# Nanobody designs against a PX domain-containing protein

The target was a PX domain-containing protein from Galeoidea, possibly represented here by a single domain.

Target sequence: MDEPIKDKINEFITVWVRDPRIKKEDSWHSYVDYEICVHTNSMCFTKKTSCVRRRYREFAWLRQRLQDNAVLISLPEFPSKSPFFSANNGQHVEHRRQGLQEFLEKVLKINILLSDSRLHLFLQTQLDPTEIEACVSGSIESKELFRFKLRKHFILGAWKWQQ

Starting nanobody, numbered sequentially along the chain: QVQLQESGGGLVQAGGSLRLSCAASGITSNSYIMAWYRQTPGKQRERIAIITSSGSAEYVDSVKGRFTISRDDAKNTMYLQMNSLIPEDTAVYYCNLETLRGFGLARFWGRGTQVTVSS

Structure prediction before any mutation:
């Protein structure tokens, strides 16, 4: 009987959402951002190691864009925007951090989502969502997007062969 | 509603310089991308320079080294410094702003300012 070929590749993708920090948006409003670190040997990723900081609103934008591009897929659970959330409450911040961590971990296990350009730019560049949309539309350039486009057939082809 | 107003156009001798400005009002997001386009009669509007909220800039080859795009986020104003102007730079110059609305980019345009470079 055939052994699974994937066991011989020894592929991994590890993501952490860590180090929540309070930031000022203006004199009356603050928010929390989080460090997203990726460590991987997967061919789907441009960088073996990366860290980028993202706020909750950016994760929410990503979730919606992933859903729009995969209408038949039920996305993993995402921590809700609660009217009772407080950036100064350590339990609120830790609960949200853990939910964001689990969301990304589950997203990265769904092969059709791994082909999404916005996911890769979100994880491995400092581009904000407006800049990411501009890169995807071709309005501005990104080395990471260019490299991802060059390997797009490989990612989709490997996905087809594994199914 | 986002509104864009260009200024600084006019008549200039070849080899001269102009500085264009574009003031944005009605901005509800602190993240937006701005660009300069130009159009000559009978041709399609061409993007010549773009600048992101992080200050990263890109240019078309025909203006690299002569034109510099910049922005002042405190004033929500973008600039285009145009040096070493040639008659081929004669065009209506348009300000463009892109910002996220819902889940995609919305584009806004100024009414344009004429630049005329005489030989």
């Amino acid at each position: 009987m055939d052994e699974p070929i994937k066991d011989k590749i020894n592929e991994f993708i590890t993501v952490w959402v860590r180090d929540p920090r309070i930031k000022k948006e203006d004199s009356w409003h603050s928010y929390v951002d989080y460090e997203i670190c990726v460590h991987t040997n997967s061919m789907c990723f441009t960088k073996k190691t990366s860290c980028v900081r993202r706020r909750y609103r950016e994760f929410a934008w990503l979730r919606q864009r992933l859903q729009d591009n995969a209408v038949l897929i039920s996305l993993p659970e995402f921590p809700s925007k609660s009217p009772f959330f407080s950036a100064n409450n350590g339990q609120h911040v830790e609960h949200r951090r853990q939910g964001l961590q689990e969301f990304l971990e589950k997203v990265l296990k769904i092969n059709i989502l791994l082909s999404d350009s916005r996911l890769h730019l979100f994880l491995q560049t400092q581009l904000d969502p407006t800049e990411i949309e501009a890169c995807v539309s071709g309005s501005i350039e990104s080395k990471e997007l260019f490299r991802f486009k060059l390997r797009k057939h490989f990612i989709l082809g490997a996905w087809k062969w594994q199914q | 509603q986002v509104q864009l107003q260009e200024s600084g156009g006019g008549l200039v001798q070849a080899g001269g310089s102009l500085r264009l400005s574009c003031a944005a009002s009605g901005i509800t997001s602190n993240s937006y991308i701005m660009a300069w386009y130009r159009q000559t009669p009978g041709k399609q509007r061409e993007r010549i320079a773009i600048i992101t909220s992080s200050g990263s800039a890109e240019y078309v080859d025909s203006v690299k080294g002569r034109f510099t795009i910049s922005r002042d986020d405190a004033k929500n104003t973008m600039y285009l410094q145009m040096n070493s102007l040639i008659p081929e730079d004669t065009a209506v110059y348009y300000c463009n702003l892109e910002t996220l609305r819902g889940f995609g980019l919305a584009r806004f345009w100024g009414r344009g300012t004429q630049v005329t470079v005489s030989s």

All structures and binding outcomes below were computed, and none was measured.

## Design 1: S54P/L105F

The S54P/L105F variant showed far poorer predicted binding than the starting nanobody. Ser54 in CDR2 had hydrogen-bonded to target Glu131, while Leu105 in CDR3 had rested against target Thr130, Glu133 and Ala134. Proline removed a hydroxyl and phenylalanine added bulk, but the variant had no reliable bound structure, and the two effects could not be separated.

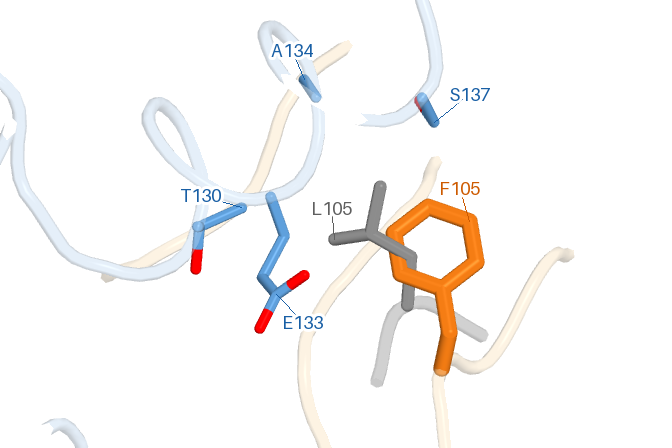
L105F near target Thr130, Glu133, Ala134 and Ser137, overlaid on the earlier pose, with the old side chain gray, the new one orange and target residues blue. Throughout, dashed lines are the polar contacts of just the one model drawn; the description keeps to bonds found in a majority of the models.

## Design 2: T99M

The T99M mutation spared predicted affinity for the target. Thr99 in CDR3 only grazed target Thr130, and the longer methionine did the same. With no apparent gain, the starting nanobody remained the running best.

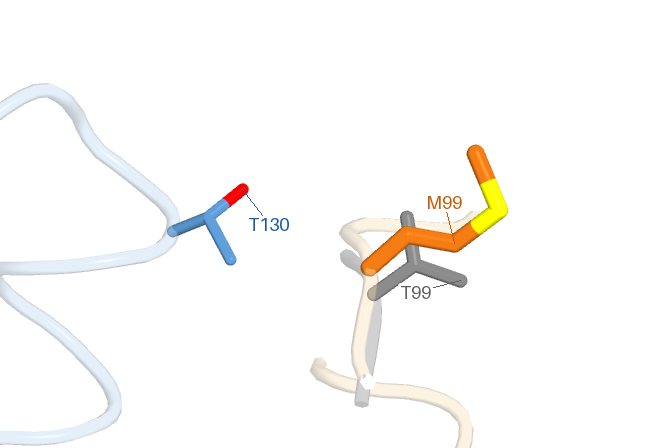
T99M beside target Thr130.

## Design 3: L105F

L105F was evaluated alone, and the result was predicted to be a much looser binder than the running best. No dependable pose emerged, so this mutation was enough to produce a loss like that in design 1. Leucine had lain against the target helix at Thr130, Glu133 and Ala134, where a broad, rigid ring probably fitted less well.

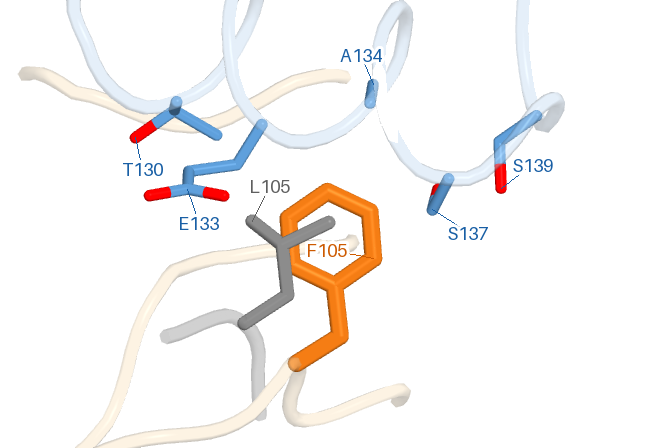
L105F with target Thr130, Glu133, Ala134, Ser137 and Ser139.

## Design 4: S31Y

The S31Y variant showed poorer predicted binding. Ser31 in CDR1 had hydrogen-bonded to target Asp128 and Thr130. Tyrosine also carries a hydroxyl, but holds it much farther from the backbone, probably too far out for the same partners. The modelled placement of the variant was uncertain.

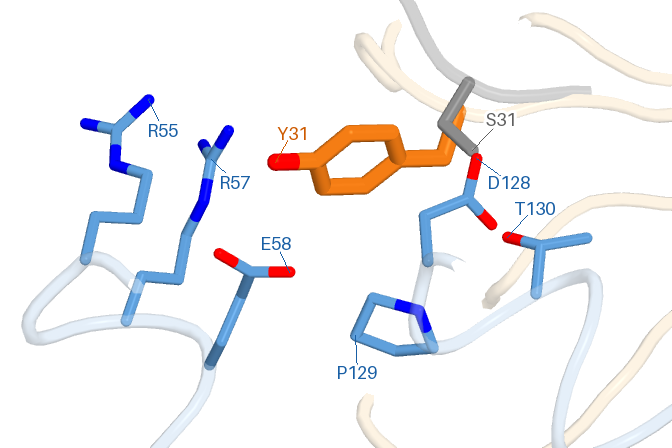
S31Y with target Arg55, Arg57, Glu58, Asp128, Pro129 and Thr130.

## Design 5: S54G

The S54G mutation compromised predicted affinity and left the complex without a well-defined pose. Glycine removed the side chain that had hydrogen-bonded to target Glu131. Losing that donor was a plausible cause, although glycine could also have loosened CDR2.

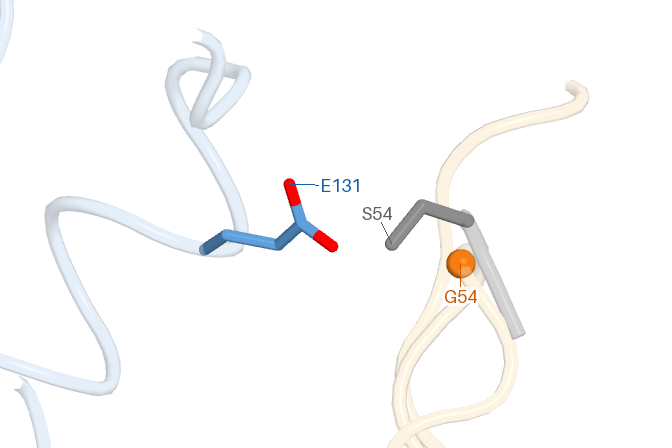
S54G beside target Glu131.

## Design 6: L100W/G104A

With L100W/G104A, the nanobody was predicted to bind far more loosely than the running best. In CDR3, Leu100 had packed against target Pro129, while Gly104 had made no consistent contact. Tryptophan might have crowded the proline, or alanine might have restricted the loop's backbone. With no trustworthy pose, neither could be singled out.

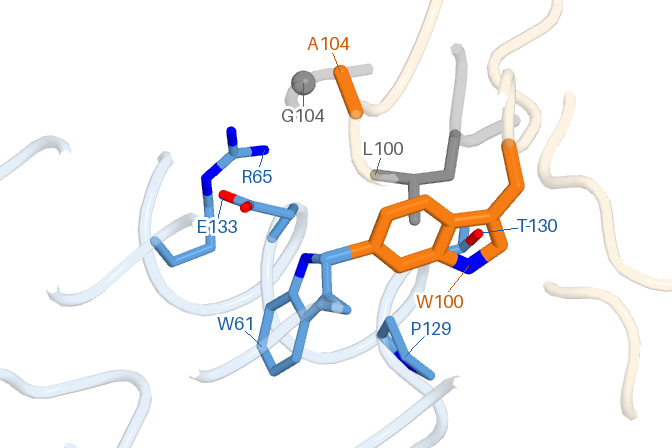
L100W/G104A with target Trp61, Arg65, Pro129, Thr130 and Glu133.

## Design 7: L100F/L105F

The L100F/L105F variant showed much poorer predicted binding and could not be placed reliably. Aromatic rings replaced both Leu100, next to target Pro129, and Leu105, next to target Thr130, Glu133 and Ala134. L105F had already caused a large loss by itself, so this design said little about phenylalanine at position 100.

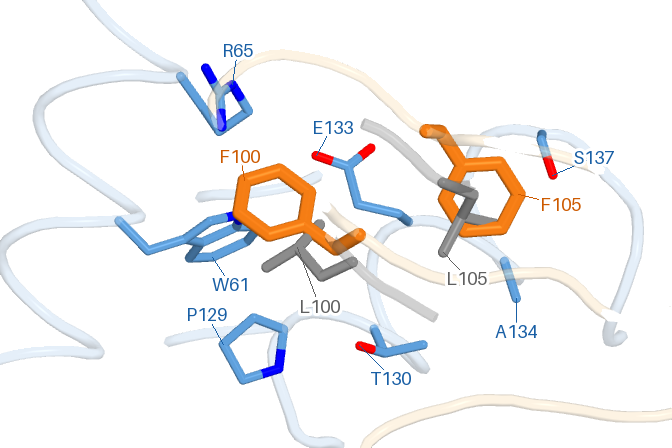
L100F/L105F with target Trp61, Arg65, Pro129, Thr130, Glu133, Ala134 and Ser137.

## Design 8: S53A

The S53A mutation lowered predicted affinity, and the binding mode became uncertain. Ser53 in CDR2 had hydrogen-bonded to target Asp128. Alanine is nearly the same size but lacks the hydroxyl, which suggested that this version of the loop relied on a donor facing the aspartate.

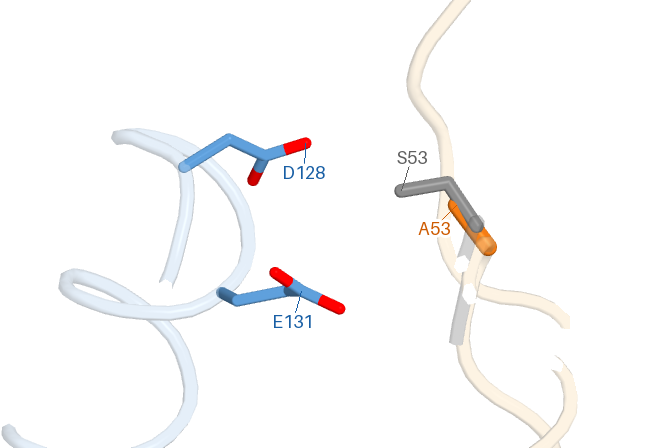
S53A with target Asp128 and Glu131.

## Design 9: S31I/S53G

S31I/S53G was evaluated next and gave a far looser predicted binder than the running best. Both serines had hydrogen-bonded to target Asp128, and Ser31 also to target Thr130. Neither new residue offered a side-chain donor, and no convincing pose was found. The loss was consistent with designs 4 and 8, though each mutation's share was unknown.

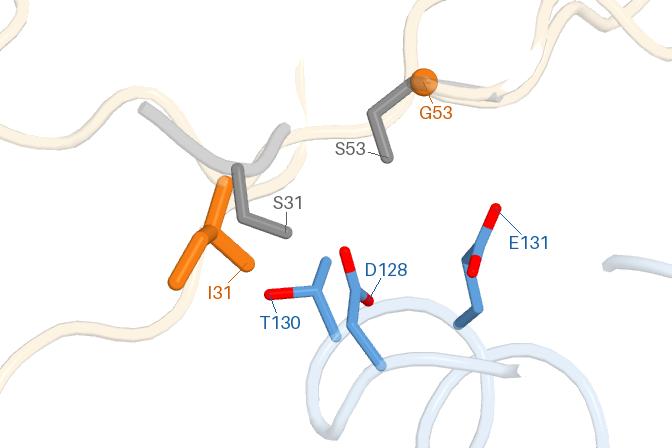
S31I/S53G overlaid on the earlier pose, with target Asp128, Thr130 and Glu131.

## Design 10: T99I

The T99I variant showed essentially unchanged predicted binding. Isoleucine kept threonine's branched shape but dropped its hydroxyl, and the faint contact with target Thr130 no longer persisted. Together with T99M, this suggested that the side chain at position 99 contributed little.

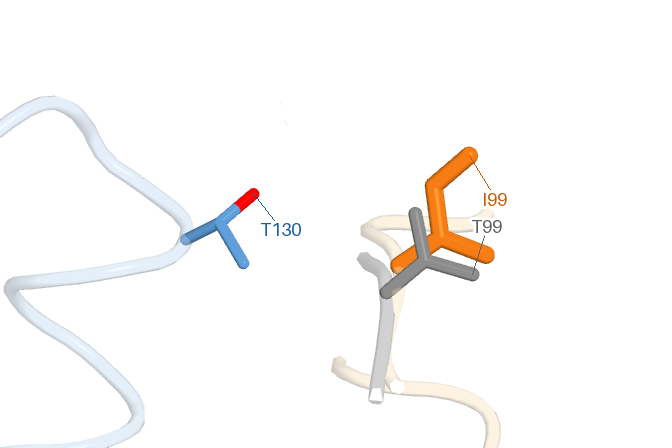
T99I beside target Thr130.

## Design 11: Y32R

The Y32R mutation left predicted affinity about where it was. Tyr32 in CDR1 only brushed target Thr130, as did arginine. Although this stretch of the target is acidic, the added positive charge found no salt-bridge partner. The starting nanobody was still the running best.

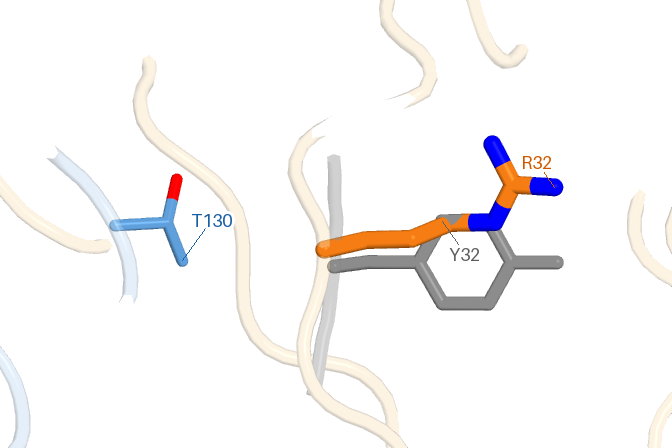
Y32R beside target Thr130.

## Design 12: E58Y/F103Y

The E58Y/F103Y pair produced a much looser predicted binder than the running best, with no credible pose. The nanobody's Glu58, in CDR2, had packed against target Glu141 and hydrogen-bonded to its backbone despite their like charges. Phe103 in CDR3 had lain against target Gln64 and Arg65, its backbone hydrogen-bonding to Arg65. Any relief of charge repulsion was evidently outweighed, but this design could not show by which change.

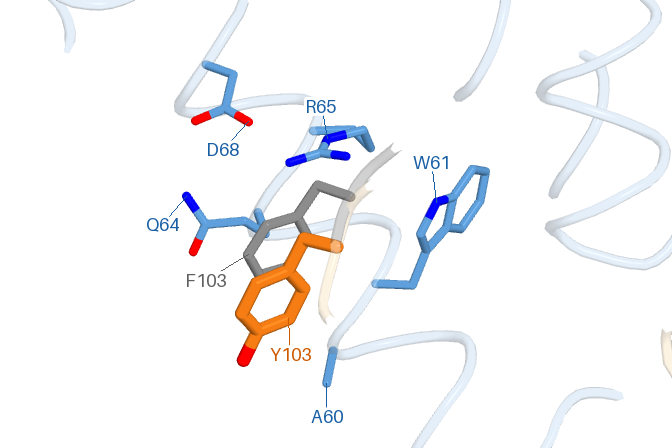
F103Y with target Ala60, Trp61, Gln64, Arg65 and Asp68.

## Design 13: I50H/T52H

The I50H/T52H variant showed better predicted binding and became the running best. In CDR2, His50 packed against target Ile140 as isoleucine had. His52 kept threonine's hydrogen bond and packing with target Glu131 but gave up its contact with Ile140. The nanobody's Ser53 also lost its hydrogen bond to target Asp128.

Histidine combines a flat packing surface with hydrogen-bonding nitrogens, which might suit a site where isoleucine borders acidic residues. The contacts did not explain the gain, however, and neither mutation could be credited alone.

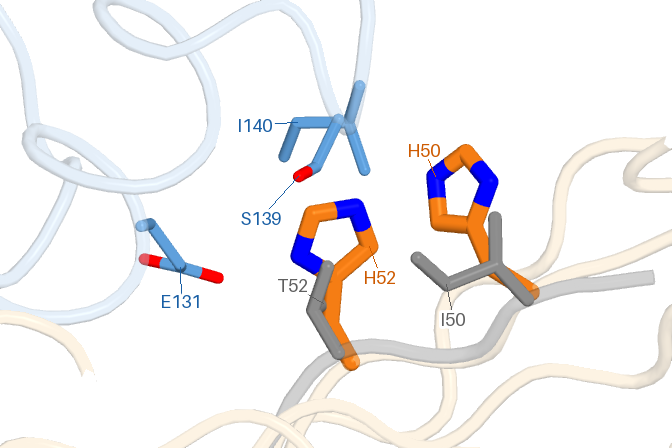
I50H/T52H with target Glu131, Ser139 and Ile140.

## Design 14: E98D

The E98D mutation, added to the two histidines, boosted predicted affinity and was carried forward in the new running best. Residue 98 in CDR3 hydrogen-bonded to target Ser139 both before and after. Aspartate offers the same carboxylate on a shorter, less flexible side chain, so it may have made that bond with less crowding or less loss of freedom.

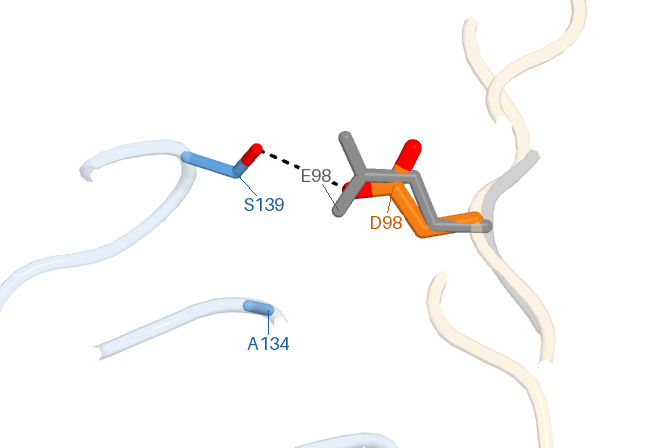
E98D with target Ala134 and Ser139.

## Design 15: I33F

When I33F was evaluated, the resulting nanobody was predicted to bind far more loosely than the running best. Ile33 in CDR1 had packed against target Thr130 and Glu131. Phenylalanine kept those contacts and also reached target Ala134 and Ile140, but the nanobody's Ser31 lost its hydrogen bond to Thr130. The larger ring probably disturbed the neighboring polar fit by more than its extra packing was worth.

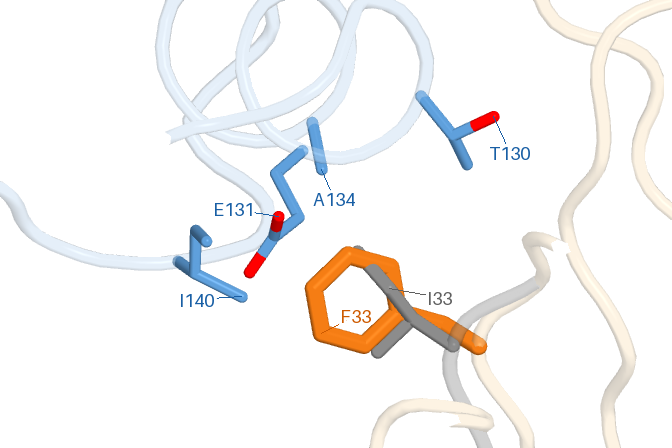
I33F with target Thr130, Glu131, Ala134 and Ile140.

## Design 16: F103Y

The F103Y variant showed about the same predicted binding and was not retained. In the running best, Phe103 packed against target Trp61 and Gln64, and its backbone hydrogen-bonded to Trp61. Tyrosine preserved all of this, and its hydroxyl gained no partner. That cast suspicion on E58Y in design 12, although that design had a different parent.

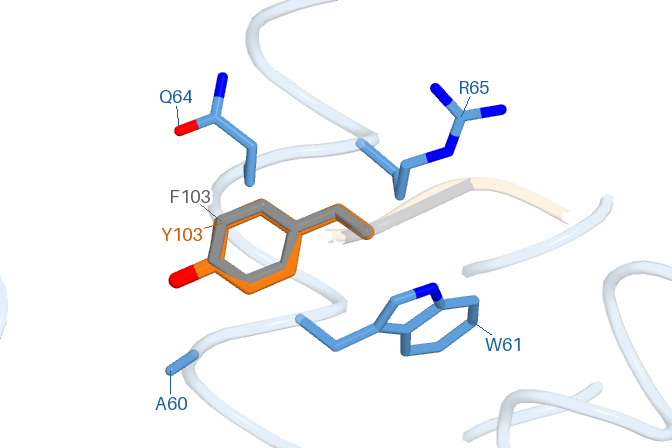
F103Y with target Ala60, Trp61, Gln64 and Arg65.

## Design 17: F103Y/R107G

The F103Y/R107G mutations severely compromised predicted affinity, and the pose became unreliable. Phe103 had contacted target Trp61 and Gln64, while Arg107 in CDR3 had hydrogen-bonded to target Ser139. Because F103Y alone was neutral, the loss pointed to R107G. Glycine removed the long polar side chain and may also have made the loop more mobile.

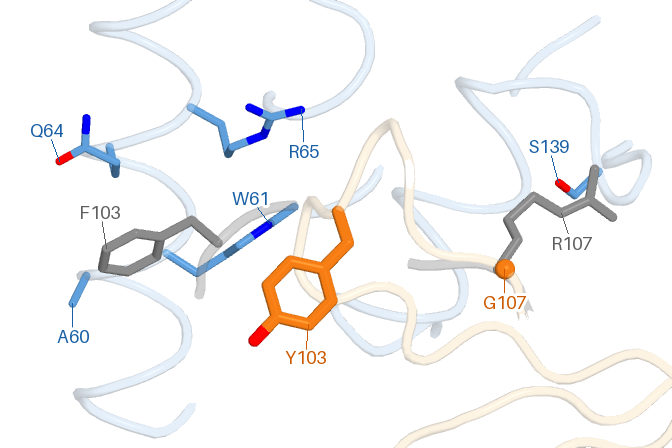
F103Y/R107G overlaid on the earlier pose, with target Ala60, Trp61, Gln64, Arg65 and Ser139.

## Design 18: H50F

H50F gave a much looser predicted binder than the running best. Phenylalanine still packed against target Ile140, and the nanobody's framework Arg47 even gained a salt bridge to target Glu141, so the contacts did not account for the loss. Since both isoleucine and histidine had been accommodated here, the larger ring may simply have fitted poorly.

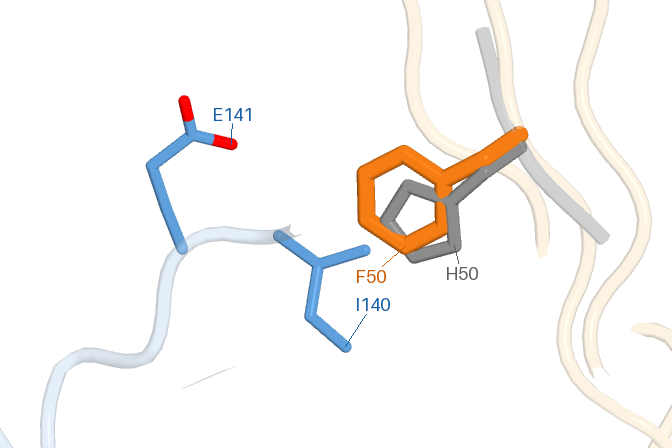
H50F with target Ile140 and Glu141.

## What the predictions favored

The best overall was design 14, carrying I50H/T52H/E98D. It was predicted to bind far better than the starting nanobody, with a confidently modelled interface.

Final sequence: QVQLQESGGGLVQAGGSLRLSCAASGITSNSYIMAWYRQTPGKQRERIAHIHSSGSAEYVDSVKGRFTISRDDAKNTMYLQMNSLIPEDTAVYYCNLDTLRGFGLARFWGRGTQVTVSS

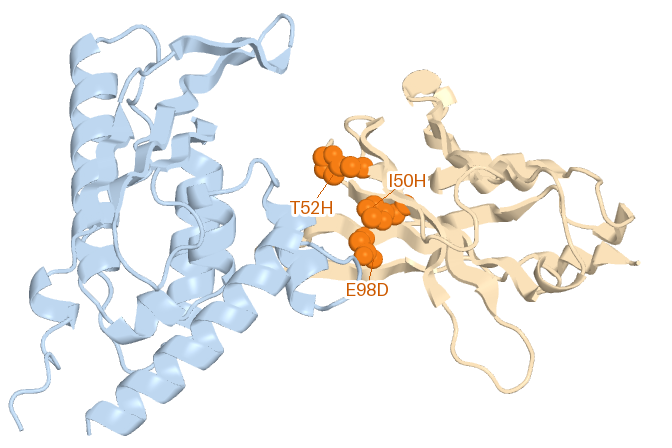
The whole final complex, with the target pale blue, the nanobody pale orange and side chains that differ from the start as orange spheres.

Around target Asp128, Thr130 and Glu131, the predictions favored hydrogen-bond donors on the nanobody. Ser31 bonded to Asp128 and Thr130, while His52, in the final model, bonded to Asp128 and packed against Glu131. Ser53 and Ser54 were also preferred to their replacements in the starting background.

At target Ser139, they favored polar partners: the short carboxylate of Asp98, the side chain of Arg107, and Arg47 bonding to the target backbone. The neighboring target Ile140 was covered by Arg47 and His50, the latter having helped as a pair with His52.

Along the target helix from Pro129 to Ala134, the predictions favored the medium aliphatic side chains of Ile33, Leu100 and Leu105. At position 103, phenylalanine and tyrosine served about equally against target Trp61 and Gln64. Positions 32 and 99 tolerated the changes tried without benefit.

The changes to avoid, by these predictions, were phenylalanine at nanobody positions 33, 50 or 105, tyrosine at 31, and removing the polar side chains at 53, 54 or 107. Aromatics at 58 and 100 were suspect but appeared only in combinations. Extra contacts were no guarantee of tighter predicted binding, and the results favored side chains that fitted closely while keeping donors near the target's acidic residues.